User: How can a binder grip a site made mostly of loops, where acidic side chains and exposed backbone lie beside small nonpolar patches? The target is bacteriophage lambda head decoration protein D, and the binder is a nanobody.

Target sequence: MTLETYTPDTRFATSEPAYTTEITIASGEDLAALTPLGQLTATGEFVEWAPGAADGSEVATRMTVAAVDATGGAVVTQAYKSGCFNTDLVVWGAATALQKSLAFAGTPISVQTAG

Starting nanobody: QVQLQESGGGLVQAGGSLTLSCAVSGLTSGRPYVGWFRQAPGKEREFVAAIKPFYGKTYYTDSVKGRFTISRDNAKNTVFLQMNSLKPEDTAVYYCAAGEYYDSKYYYKAEFYDYWGQGTQVTVSS

Predicted structure:
């Protein structure tokens, strides 16, 4: 009867399964859950998504599952690589509507309002 | 060219409030951060507060937590330091500083800030 207890999980916009993968969060990051992540081209490590950057972090390809404290050094953690998420709960920062619509384009991650 | 201009300093009685402003221009990094440092006579420059403006994350030295608030108007490229419950030990020249990219590990270290303002004097009298 486990399916009946999962109706109010607000991070997901649909019942589409979300899958995770192991990533390394760069030293110095301090991230909330549901923060879009970009991958640094110099190291392969992940940092908070930064549209307008030129170091790889400008392209969102993963998203945090849970808060991550990497202030003491790089942290290996699970991050979403797919799924359909409630855009209202994603940590967008100062992103414009256009930046949000483009953030995960071409990836298995999508965002929308929860239905 | 990056330029920083502080304003809002002055003389205030203990327990009072001031708001410092820092006008930032020319900063082109995708991951900038802006901070406030202060230097009392005969002392080394010390960290006060910093903000990562895209996400709005803020950081404070312990002696100012609960009294000072850093904020930014992203549309106007202005960073503010609201200082409440001021104490005589807050007397210092306050400097605005900015870095191009780097991040919560280094926000308290002056050597990781690339650009500096001229400073504004804050004097808190008893």
């Amino acid at each position: 009867m486990t399916l009946e207890t999962y109706t109010p999980d607000t991070r997901f916009a649909t019942s589409e399964p979300a899958y995770t993968t192991e990533i390394t969060i760069a030293s110095g990051e301090d991230l909330a859950a549901l923060t879009p992540l970009g991958q640094l081209t110099a190291t392969g490590e992940f940092v908070e998504w930064a549209p307008g950057a030129a170091d790889g972090s400008e392209v969102a390809t993963r998203m945090t599952v849970a808060a991550v404290d990497a202030t003491g050094g790089a942290v290996v953690t699970q991050a979403y690589k797919s799924g359909c998420f409630n855009t209202d709960l994603v940590v967008w920062g100062a992103a414009t509507a256009l930046q949000k619509s483009l953030a995960f384009a071409g990836t298995p991650i999508s965002v929308q309002t929860a239905g | 060219q990056v330029q920083l201009q502080e304003s809002g300093g002055g003389l205030v009685q203990a327990g009072g409030s001031l708001t410092l402003s820092c006008a930032v221009s020319g900063l082109t990094s995708g991951r900038p951060y802006v901070g406030w440092f202060r230097q009392a006579p005969g002392k080394e420059r010390e960290f006060v507060a910093a903000i990562k403006p895209f996400y709005g994350k803020t950081y404070y030295t312990d002696s100012v937590k609960g009294r000072f608030t850093i904020s930014r108007d992203n549309a106007k490229n202005t960073v503010f330091l609201q200082m409440n419950s001021l104490k005589p030990e807050d007397t210092a020249v306050y400097y605005c500083a900015a870095g191009e990219y780097y991040d919560s590990k280094y926000y308290y270290k002056a050597e990781f800030y690339d650009y500096w303002g001229q400073g504004t004097q804050v004097t808190v009298s008893s």

Reply: It has to repay the cost of stripping water from polar groups while fitting the nonpolar surface. Every structure and effect described here is predicted, and none is measured. Numbering is sequential along each chain, with no antibody scheme.

Initially, the binder's R31 in CDR1 forms a salt bridge with target E29. In CDR2, K52 and K57 pair with target E48, while F54 and Y55 lie around target G93. S104 in CDR3 meets target G28. Each round is compared with the parent sequence, the best design so far.

User: The first round is P32S, in CDR1. What happens?

Reply: P32 has no stable contact with the target. The variant ranks better and becomes the parent sequence. Serine makes no stable contact either, but binder G30 gains a backbone hydrogen bond with target P51, and R31 and F54 reach target A53 and W49, respectively. S104 loses its hydrogen bonding to target G28. Removing proline may let CDR1 settle differently.

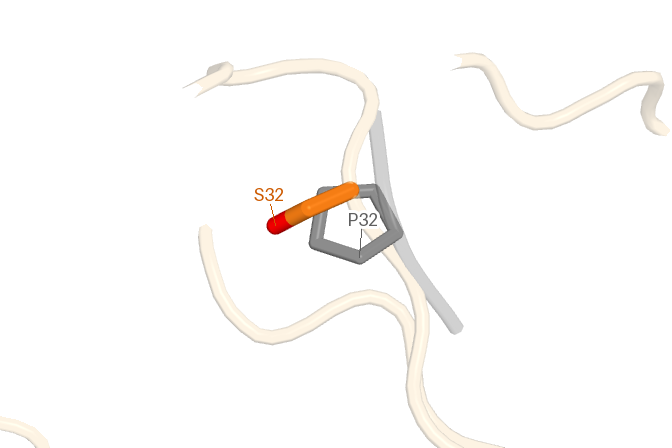
P32S, with no target residue near enough to draw; close-ups show old side chains in gray, new ones in orange and target residues in blue. The close-ups each come from a single predicted structure, whose polar contacts are dashed; the text goes by what most predictions agree on, which may be fewer bonds.

User: What about F54T+K105L?

Reply: F54 rests against target W49, P51, G93, A94 and A95, with a backbone hydrogen bond to A94. K105, in CDR3, only grazes target S27 and G28. Predicted affinity falls sharply, and no reliable binding arrangement emerges. Losing the ring is a plausible cause, though neither change is isolated.

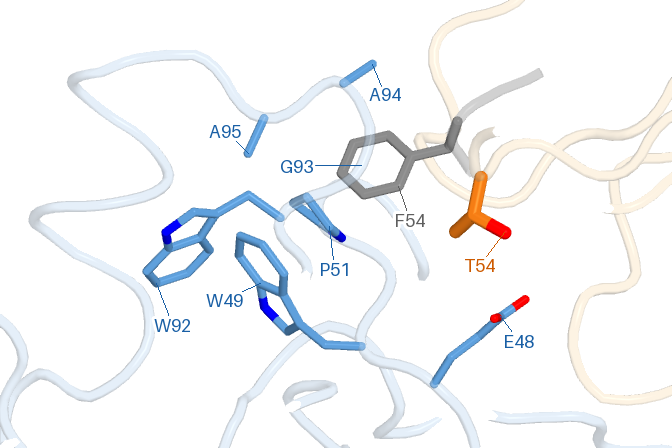
F54T laid onto the parent's pose, near target W49, P51 and A94.

User: And F54M+S104T?

Reply: This replaces the same ring, along with a serine that touches target G28 and hydrogen-bonds to E29. The pair ranks far worse and cannot be placed with confidence. Methionine is nonpolar but may be a poor substitute for a flat, rigid ring; the threonine could also contribute.

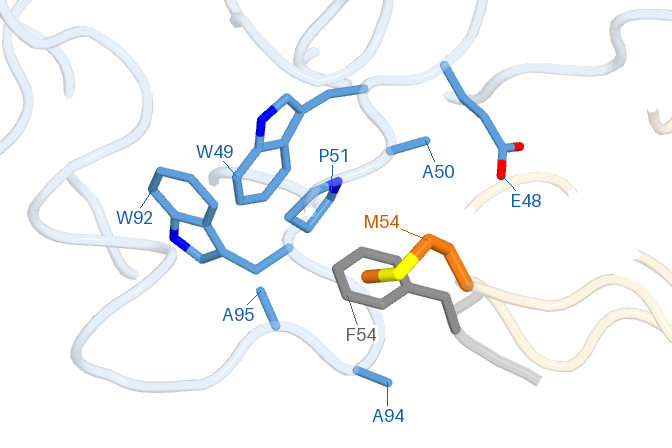
F54M beside target W49, P51, A94 and A95.

User: How does G30R+Y55Q fare?

Reply: G30 has its backbone bond to target P51. Y55 lies against target E48, W49, V91 and G93 and hydrogen-bonds to the W49 backbone. The combination is predicted to be strongly deleterious. With no dependable model of the complex, crowding at position 30 and loss of the tyrosine's contacts both remain possible causes.

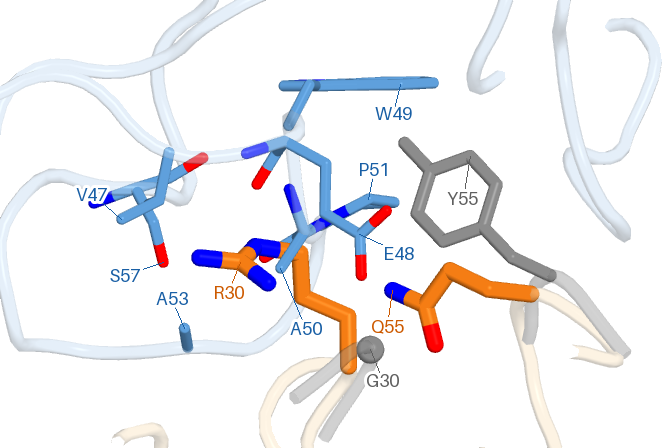
G30R+Y55Q laid onto the parent's pose, near target E48, W49 and P51.

User: K52 forms a salt bridge with target E48. What does K52R do?

Reply: It is predicted to be neutral, so lysine stays. Arginine keeps the bridge, suggesting that either positive side chain serves. Elsewhere, F54 and Y55 lose their packing against target W49, and S104 its bond to target E29.

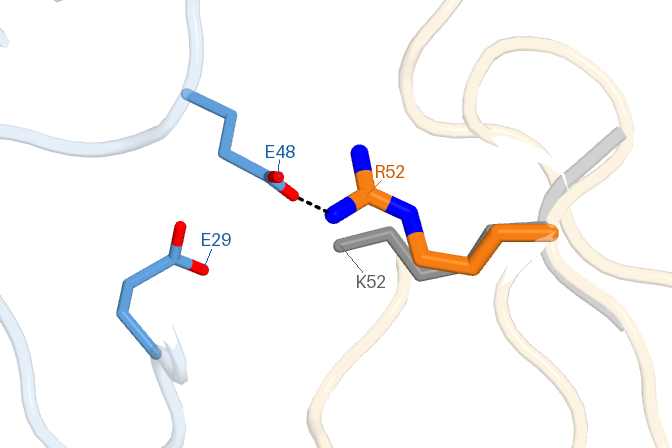
K52R with target E29 and E48.

User: What about Y55R on its own?

Reply: The tyrosine spans target E48, V91 and G93 and bonds to the W49 backbone. Its replacement ranks far worse, leaving no trustworthy pose. A positive charge near E48 apparently cannot make up for the ring and its hydrogen bond.

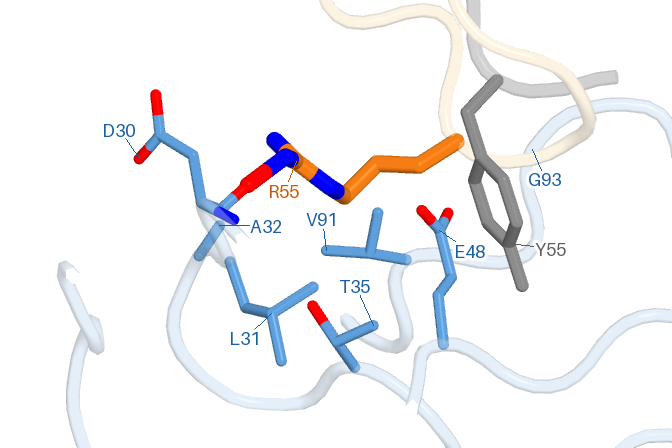
Y55R near target D30, E48, V91 and G93.

User: And F54Y+K105R?

Reply: F54 covers the target patch from P51 to A95, while K105 skims target S27 and G28. Predicted affinity falls steeply, and the binding mode becomes uncertain. An added hydroxyl may be hard to accommodate on that nonpolar patch, but the arginine's share is unknown.

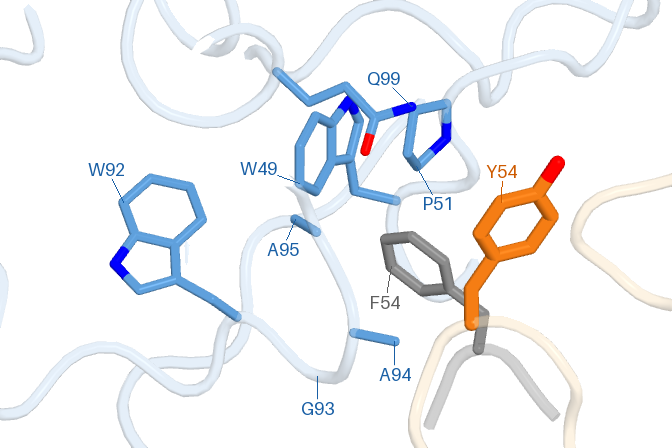
F54Y near target P51, A94, A95 and Q99.

User: What comes of P53L+Y101R?

Reply: P53, in CDR2, has no lasting target contact, and Y101, in CDR3, leans on target A53. The pair is predicted to be beneficial, and both changes enter the parent sequence. Neither new residue holds a steady contact. However, R31 gains hydrogen bonds to target S57 and the E48 backbone, and binder Y102 reaches target A26. R31 leaves target A53, and S104 leaves target G28 and E29. The benefit may be indirect, through loop shape, and cannot be assigned to either change.

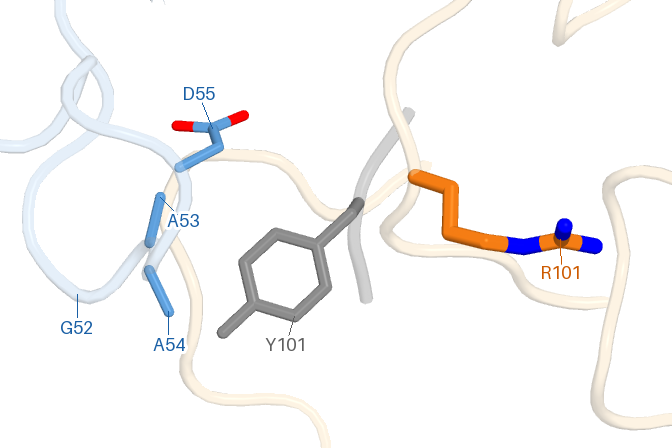
Y101R near target G52, A53 and D55.

User: How about S29D+Y55S?

Reply: S29, in CDR1, brushes target P51, G52 and A53, and Y55 still sits against target E48, W49, V91 and G93. This variant ranks far worse. D29 finds no stable partner, and S55 scarcely reaches target E48 and G93. R31's new hydrogen bonds and K52's bridge to E48 disappear. Serine is probably too small, though the aspartate may also suit this acidic surface poorly.

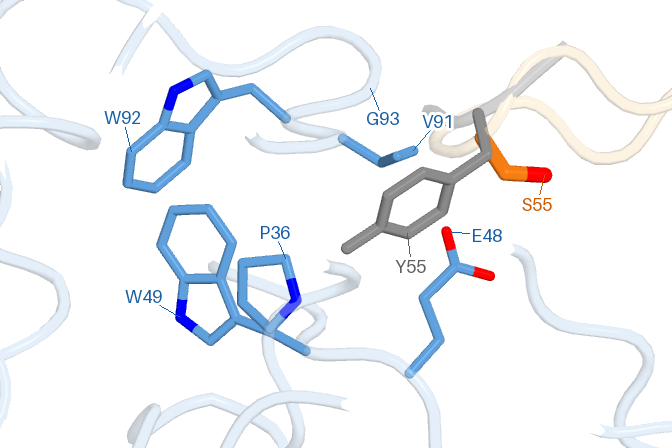
Y55S with target E48, W49, V91 and G93.

User: What does R31Y do?

Reply: R31 now pairs with target D55, touches A50, and hydrogen-bonds to S57 and the E48 backbone. Predicted affinity falls a long way. Tyrosine lies against target A50, P51 and G52 and bonds to the P51 backbone, but the pose shifts, breaking G30's bond and rearranging Y102's contacts. The new packing seems unable to replace arginine's charge and polar network.

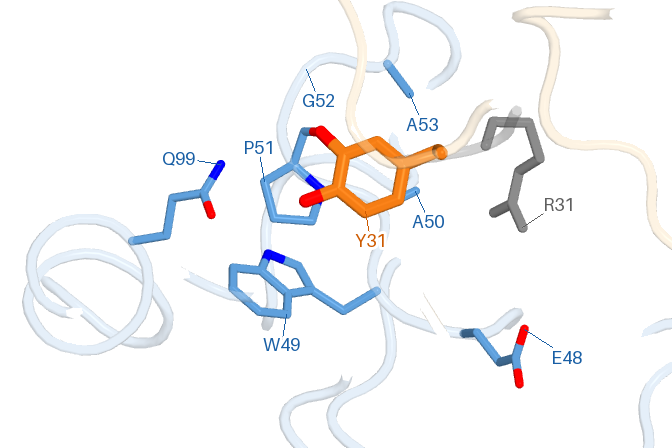
R31Y beside target A50, P51 and G52.

User: And R31L+K52L?

Reply: Both original residues form salt bridges, R31 with target D55 and K52 with target E29 and E48. The double change is predicted to be highly deleterious, with no credible pose. Leucine cannot pair with carboxylates, a likely explanation, although the separate costs are unresolved.

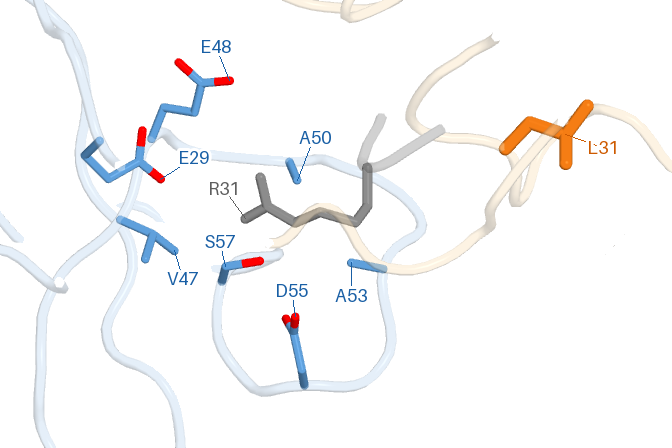
R31L laid onto the parent's pose, near target A50, D55 and S57.

User: What happens with F54W alone?

Reply: Phenylalanine contacts target W49, P51 and G93 through A95. Tryptophan ranks worse. It keeps most of those contacts, reaches target Q99 and hydrogen-bonds to the W92 backbone, but loses W49, while Y102 loses target E29. The larger ring perhaps fits less well despite its added contacts.

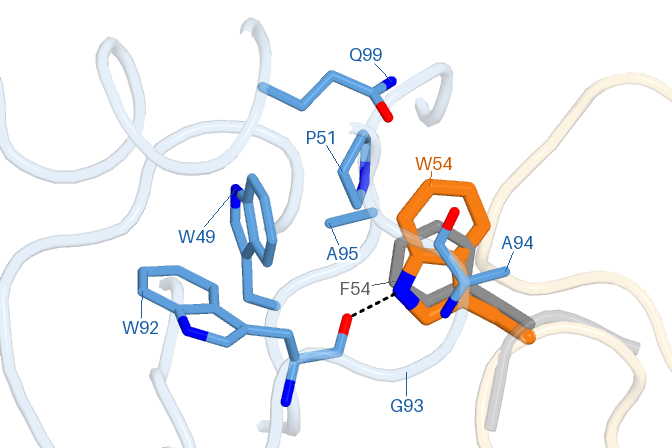
F54W with target W49, P51, W92 and Q99.

User: And Y55W+S104R?

Reply: Y55 has its usual packing and its bond to the target W49 backbone, and S104 touches target S27. Predicted affinity falls. W55 preserves the tyrosine's interactions and adds target T35 and W92, while R104 still touches S27. The contacts do not explain the decline.

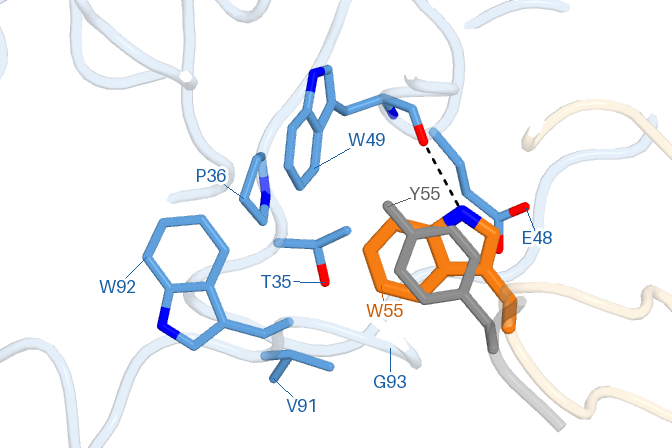
Y55W among target T35, E48, W49 and W92.

User: How does K57I+Y102N fare?

Reply: K57 hydrogen-bonds to the target D30 backbone. Y102, in CDR3, covers target A26, E29, L40 and V47 and bonds to the S27 backbone. The result ranks far worse. I57 hardly meets the target, and N102 instead touches and hydrogen-bonds to target D55. R31 gains target A53 but loses its bonds to E48 and S57. Lost aromatic packing, the missing lysine or both could be responsible.

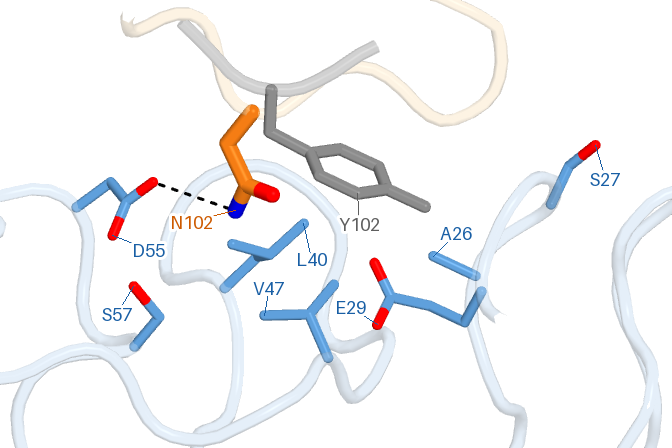
Y102N with target A26, L40, V47 and D55.

User: What about K105Y+Y107R, in CDR3?

Reply: K105 has no persistent contact here, and Y107 only skirts target G28. Predicted affinity rises, and both changes are carried forward. Y105 settles against target S27 and G72, R107 hydrogen-bonds to the G28 backbone, and S104 regains bonds to target G28 and E29. R31 gives up its bond to target E48, and Y102 its hold on target A26 and S27. The new loop contacts plausibly outweigh those losses, with credit belonging to the pair.

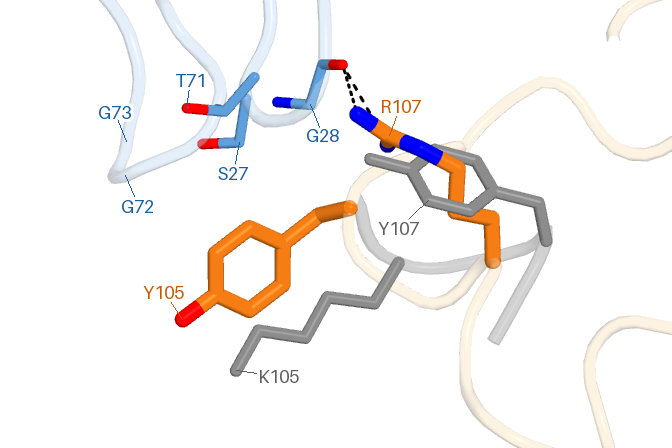
K105Y+Y107R beside target S27, G28 and G72.

User: And Y55F+Y59L?

Reply: Y55 touches target E48, V91, W92 and G93 and bonds to the W49 backbone. Y59, in CDR2, has marginal contact with target D30. Together the changes are predicted to be strongly deleterious. F55 retains the packing without the hydrogen bond, and L59 has no steady contact. S104, Y105 and R107 lose interactions, although K52 and Y102 gain some. This suggests the tyrosine hydroxyl matters, but Y59L may share the blame.

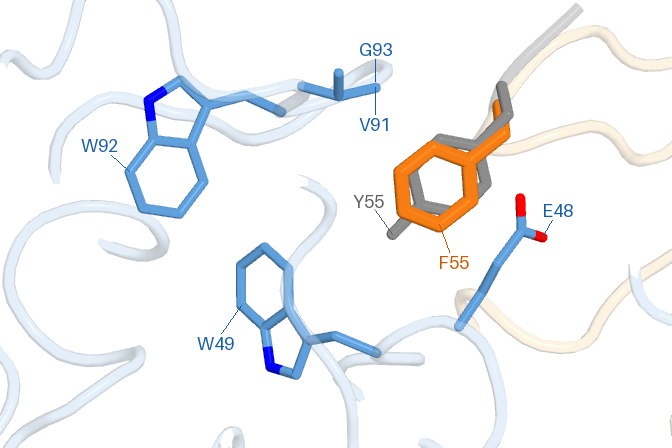
Y55F with target E48, W49, V91 and W92.

User: Which design is best overall?

Reply: The one carrying P32S+P53L+Y101R+K105Y+Y107R, which ranks far better than the start and has a confidently predicted interface.

Its sequence: QVQLQESGGGLVQAGGSLTLSCAVSGLTSGRSYVGWFRQAPGKEREFVAAIKLFYGKTYYTDSVKGRFTISRDNAKNTVFLQMNSLKPEDTAVYYCAAGERYDSYYRYKAEFYDYWGQGTQVTVSS

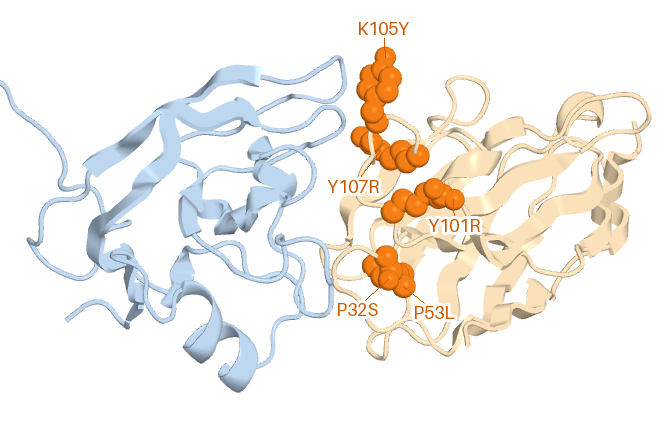
The whole final complex, with the target pale blue, the binder pale orange and side chains that differ from the start as orange spheres.

User: So what does this target want from a binder?

Reply: The predictions favor a closely fitted aromatic pair flanked by positive charge. Binder position 54 prefers phenylalanine against target W49, P51 and G93 through A95. Position 55 prefers tyrosine, which combines packing with a hydrogen bond to the target W49 backbone. Arginine at 31 engages target D55 and S57, and either lysine or arginine at 52 pairs with target E48.

Around that core, the predictions favor Y105 with R107 along the target's S27 and G28 loop, and keeping G30, K57 and Y102, though this evidence comes from paired changes. Residues without steady contacts can help too, as with S32 and the L53 and R101 pair.

They argue against shrinking or enlarging the central rings, swapping phenylalanine and tyrosine there, or removing the charges that face the acidic residues. Extra contacts alone do not ensure higher predicted affinity.